User: An arginine on a helix of the Lrp/AsnC family transcriptional regulator from Paludibacter faces a cluster of acidic side chains on this minibinder. How do the two proteins fit together?

Target: MAHTLDKLDRKILHYISQNARTPFLEIARECNVSGAAIHQRVQKLVNQGVIRNSEFVIDQYKVGYQTCAYIGIVLKNNIEFQAVVDHIKEIPEIVECHYTTGKYAMFIKMYAKDNRHLLRLILDKISTIPGVANTETFQLSLEEIFRRQLSTFGVDEEK

Starting binder: MIDELIEEILDVLERYMKTGDDRDLDELRRLLEEARRQGLDIRLTVVQDANGKFMVISVRNVKRR

Expert: The structures and binding effects here are model predictions, not experimental findings. Residues I number up to 65 are the binder's, and higher ones are the target's.

That arginine, R116, forms salt bridges with E7, D11 and E14 on the binder's first helix. L10 lies against R116, L119 and R120, while I6, L40 and I42 gather around L123. The binder's second strand pairs with a target strand, through backbone hydrogen bonds from I57 to T137 and V59 to T135. This design is our first reference.

User: What does E7→D/L10→N do?

Expert: Predicted binding is weaker. E7 bridges to R116 and R120, and L10 packs between them. The candidate has no reliable pose, but a shorter acid may reach less well, and polar asparagine probably covers L119 poorly.

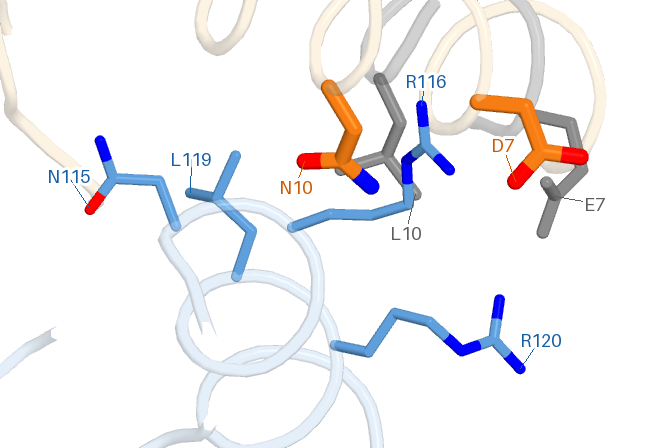
E7→D/L10→N beside N115, R116, L119 and R120, with old side chains gray, new ones orange and target residues blue. Dashes in these pictures mark polar contacts in a single prediction; the description keeps to bonds found in a majority of the models.

User: And D11→A/L40→Q/R60→Q?

Expert: It is predicted to bind more weakly. Its placement is uncertain, but alanine cannot keep D11's salt bridge to R116, and glutamine brings polarity where L40 meets L123. R60 only grazes A133 and N134. The individual costs cannot be separated.

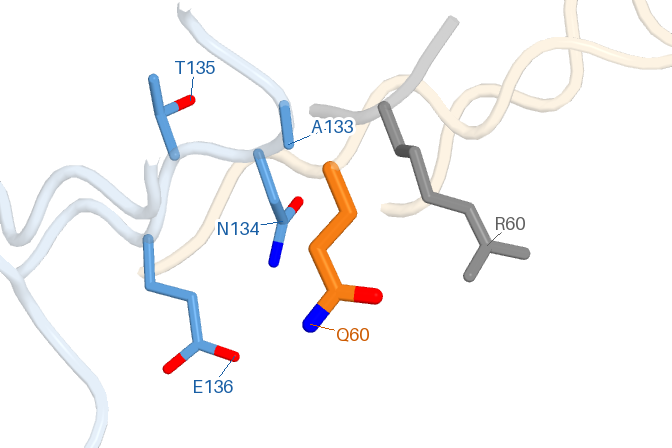
R60→Q near target A133 to E136, with the candidate laid onto the reference pose.

User: What about F54→L/M55→F/I57→M, on the second strand?

Expert: Predicted binding is about the same, so the reference stays. L54 loses F54's contact with Q139. F55 rests on Q139 without M55's hydrogen bond there or its contact with N115. M57 only brushes the target strand, whereas I57 pairs with T137 and touches L119. These losses don't explain the level result.

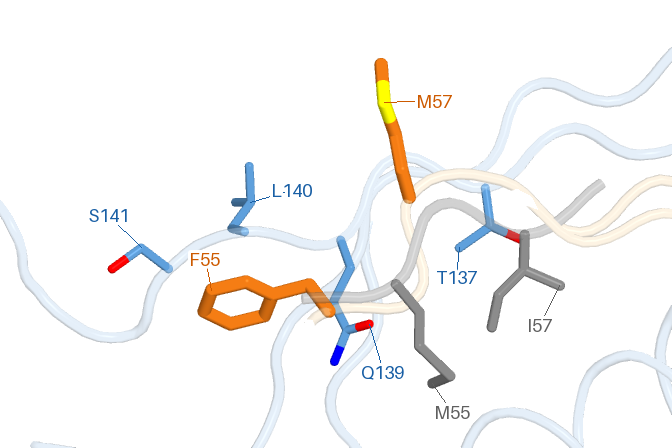
M55→F/I57→M near target T137 and Q139 to S141, with the old binder laid onto the new pose.

User: How does L10→K/I57→L fare?

Expert: Weaker binding is predicted, with no dependable pose. Lysine would put a positive charge where L10 nestles against R116 and R120, suggesting repulsion. Leucine also reshapes the side chain facing L119 and T137, which could contribute.

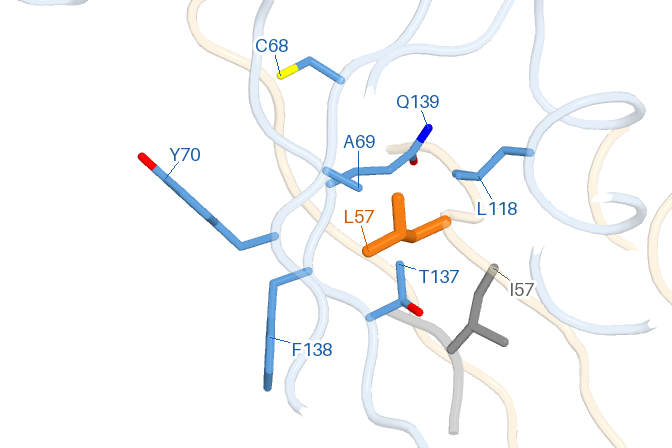
I57→L near target L118, T137 and Q139, with the candidate laid onto the reference pose.

User: And D11→E/I57→M?

Expert: Predicted binding is essentially unchanged, and neither change is kept. The new contacts are unresolved, though the chemistry is conserved: an acid where D11 meets R116, and a nonpolar chain where I57 meets L119.

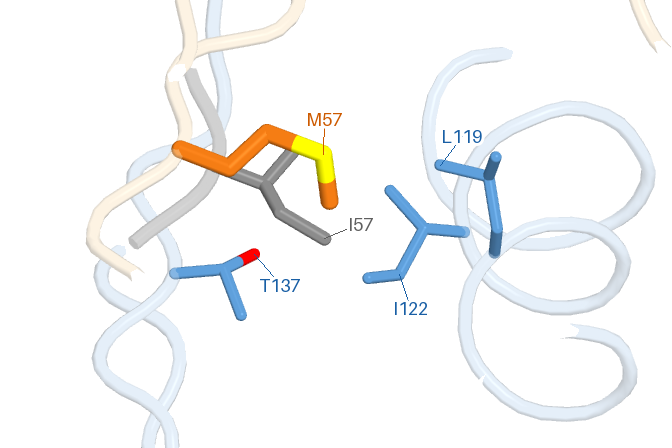
I57→M beside target L119, I122 and T137.

User: What happens with L10→I/M55→F?

Expert: This candidate is predicted to bind far more tightly and becomes the reference. I10 keeps leucine's neighbours. F55 retains methionine's N115 contact and Q139 hydrogen bond, and now also packs against L118, L119, I122 and Q139. Elsewhere, L13 reaches L119, and D49 and N51 hydrogen-bond to S141, while I57 leaves L119 and V59 leaves I122.

The ring plausibly fills a hydrophobic hollow between the target's helix and strand. Yet it brings no gain alongside F54→L/I57→M, so context seems to matter, and the credit belongs to the pair.

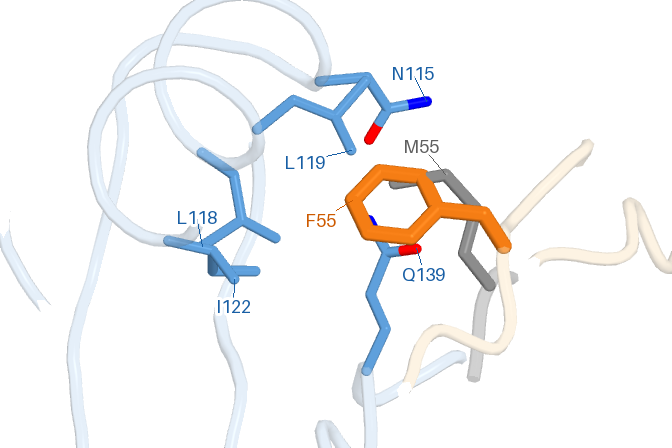
M55→F among target N115, L118, L119, I122 and Q139.

User: What does E14→D/F54→Q do from there?

Expert: It weakens predicted binding. D14 keeps the R116 salt bridge but loses E14's packing there. Q54 hydrogen-bonds to Q139 but gives up F54's contact with S141, and D49 and N51 lose their bonds to that serine. The ring may help seat this end of the binder.

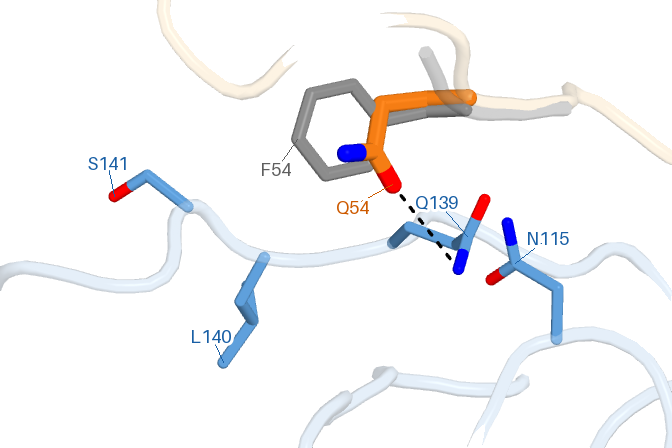
F54→Q beside target N115, Q139, L140 and S141.

User: And F55→K/S58→I?

Expert: Predicted binding is far weaker, and no trustworthy pose emerges. Placing a charge where F55 meets L118, L119 and I122 is probably costly, since it must shed water to enter. Replacing S58, which lies against E136, may also matter.

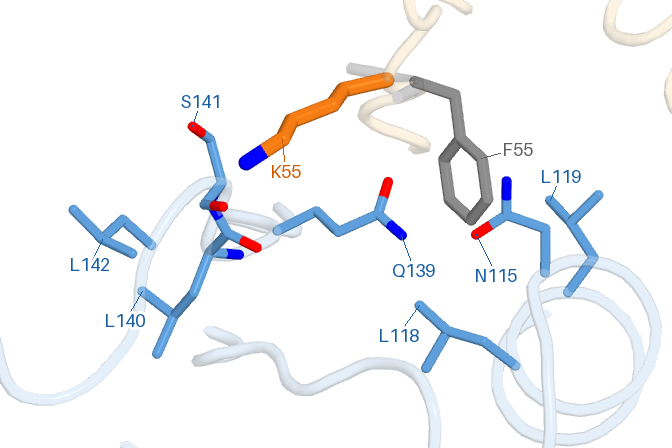
F55→K near target L118, L119 and Q139, with the candidate laid onto the reference pose.

User: How about E7→D/S58→T?

Expert: The candidate is predicted to bind more weakly. E7 bridges to both R116 and R120, but D7 reaches only R120, suggesting that glutamate's length is useful. T58 also merely skims T135 and E136, where serine packs against E136.

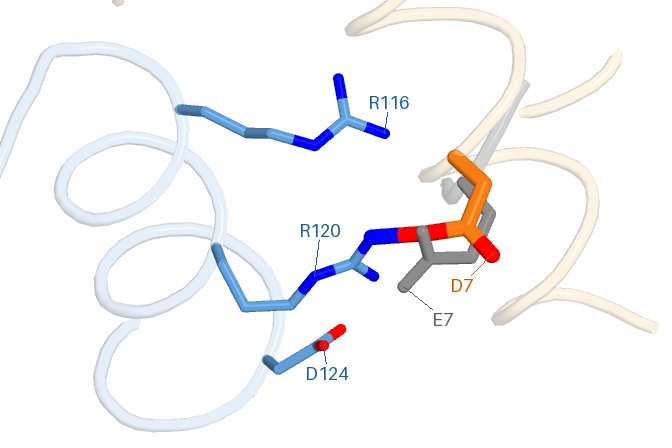
E7→D beside target R116, R120 and D124.

User: What comes of I10→Y/F55→W/N61→F?

Expert: Much weaker binding is predicted. Without a reliable pose, I can only infer that larger rings crowd the sites of I10 and F55 around L119. Phenylalanine also cannot make N61's side-chain hydrogen bonds to the backbone of S127 and V132.

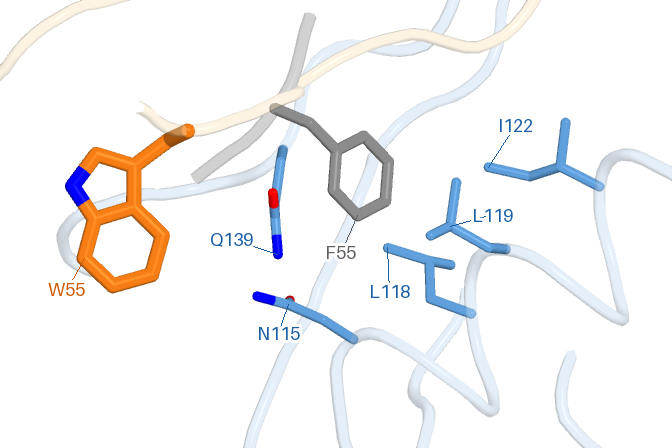
F55→W near target L118, L119 and I122, with the candidate laid onto the reference pose.

User: And K53→Q/V59→I?

Expert: It is predicted to bind far more weakly. Q53 loses lysine's faint touch on N115. I59 stays paired with T135 but packs against I122 and L123 instead of S127, while the D49–S141 bond and S58–E136 contact disappear. Extra bulk might shift the strand, but the contacts don't explain so large a drop.

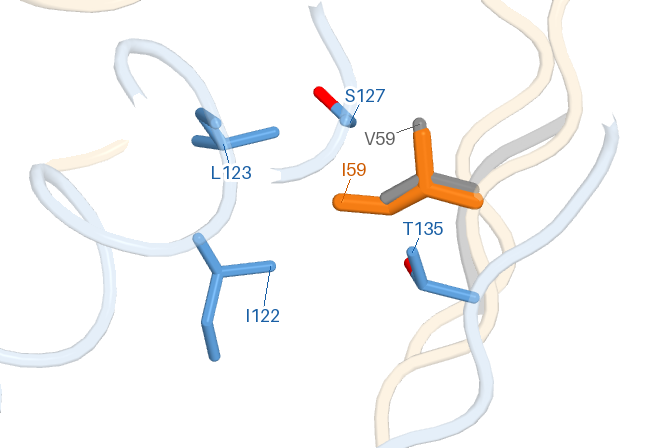
V59→I beside target I122, L123, S127 and T135.

User: What about M17→L/I57→M/S58→Y?

Expert: Predicted binding is stronger, making this the reference. L17 settles against N115, which methionine hardly reaches. M57 keeps the backbone pairing with T137 and moves its packing from L123 and T137 to L119. Y58 lies on N134 instead of E136.

Elsewhere, I10 gains L123, F54 gains L140, and F55 pairs backbones with Q139 while leaving N115. N61 loses its V132 bond, and D3 no longer sits near the like-charged D124. The binder may be better seated overall, with no single change isolated.

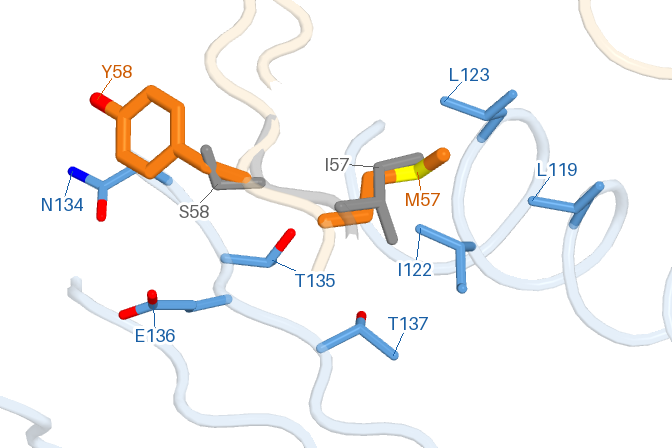
I57→M/S58→Y near target L119, L123, N134, E136 and T137.

User: How does L17→M/N61→M compare?

Expert: Predicted binding is much weaker, with the pose unresolved. Methionine may give back L17's packing on N115, and it lacks the amide with which N61 bonds to S127's backbone. Either could be responsible.

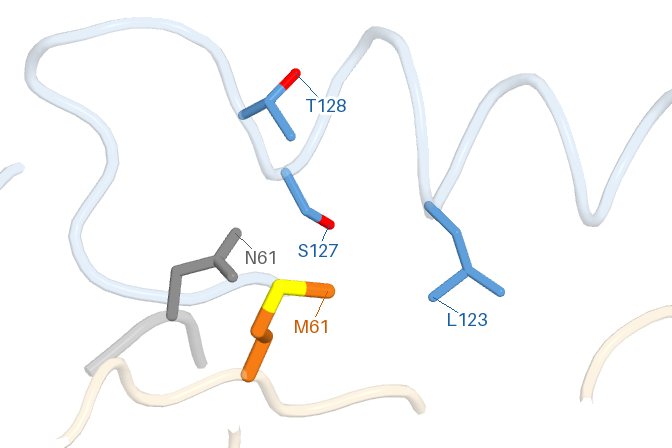
N61→M near target L123, S127 and T128, with the candidate laid onto the reference pose.

User: And E14→D/V56→T?

Expert: This one is predicted to bind more tightly, and both changes enter the reference. D14 gives up E14's salt bridge and packing with R116, leaving only glancing contacts. T56 rests on F138, as valine does. The contacts don't explain the gain. Since E14→D also appears in a candidate with weaker predicted binding, it is not clearly helpful alone.

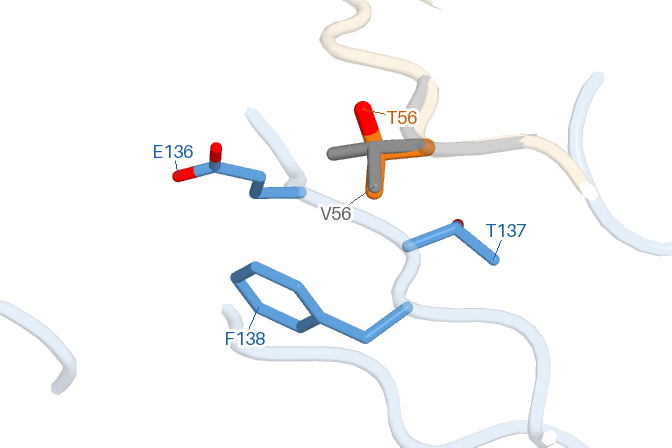
V56→T beside target E136, T137 and F138.

User: What does R64→D/R65→Q do?

Expert: Predicted binding stays about level, and the reference stands. Neither tail arginine holds a steady contact. D64 just grazes K76 and Q65 stays free, so charge here appears to matter little.

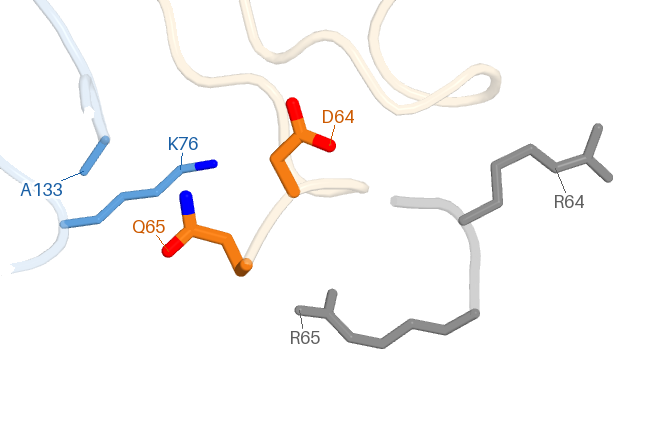
R64→D/R65→Q with target K76 and A133, the old binder laid onto the new pose.

User: And D49→G/F55→M?

Expert: That candidate is predicted to bind more weakly. Glycine removes D49's hydrogen bond to S141, and N51's goes too. M55 keeps L119 and the Q139 bonds but loses the ring's contacts with L118 and I122, although M57 picks up I122. Both the polar and the hydrophobic losses could contribute.

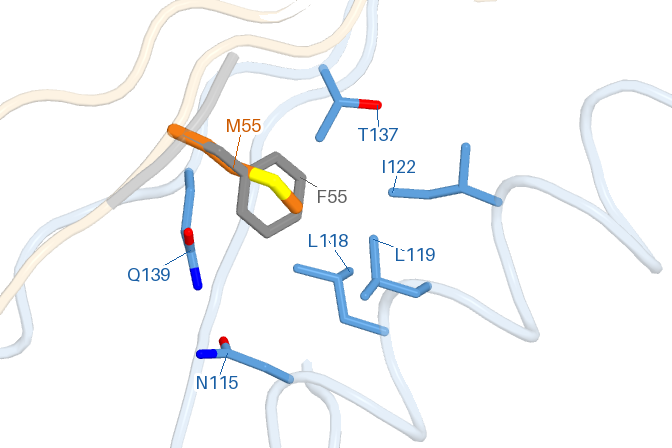
F55→M among target L118, L119, I122 and Q139.

User: Which design is best overall?

Expert: The reference carrying L10→I/E14→D/M17→L/M55→F/V56→T/I57→M/S58→Y. It is predicted to bind far more tightly than the start, with a confidently modelled interface.

Final binder: MIDELIEEIIDVLDRYLKTGDDRDLDELRRLLEEARRQGLDIRLTVVQDANGKFFTMYVRNVKRR

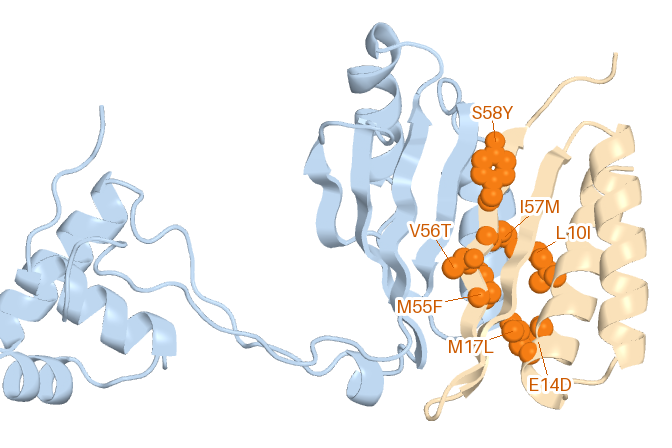
The final complex, with the target pale blue, the binder pale orange and side chains that differ from the start as orange spheres.

User: So what does this target want from a binder?

Expert: The predictions favor a fitted hydrophobic centre: phenylalanine at binder position 55 against L118, L119 and I122, with aliphatic chains at 10 and 57. Around it they favor glutamate at 7 and an acid at 11 for the target's arginines, and leucine at 17 against N115.

They also favor a strand whose positions 55, 57 and 59 pair with Q139, T137 and T135, carrying T56 over F138 and Y58 over N134. Near S141, they prefer aromatic F54 and hydrogen-bonding side chains at 49 and 51.

The changes come in groups, so individual warnings are tentative. Still, the predictions argue against lysine or oversized rings at 10 and 55, polar replacements at 10 and 40, extra bulk at 59, and nonpolar replacements for N61.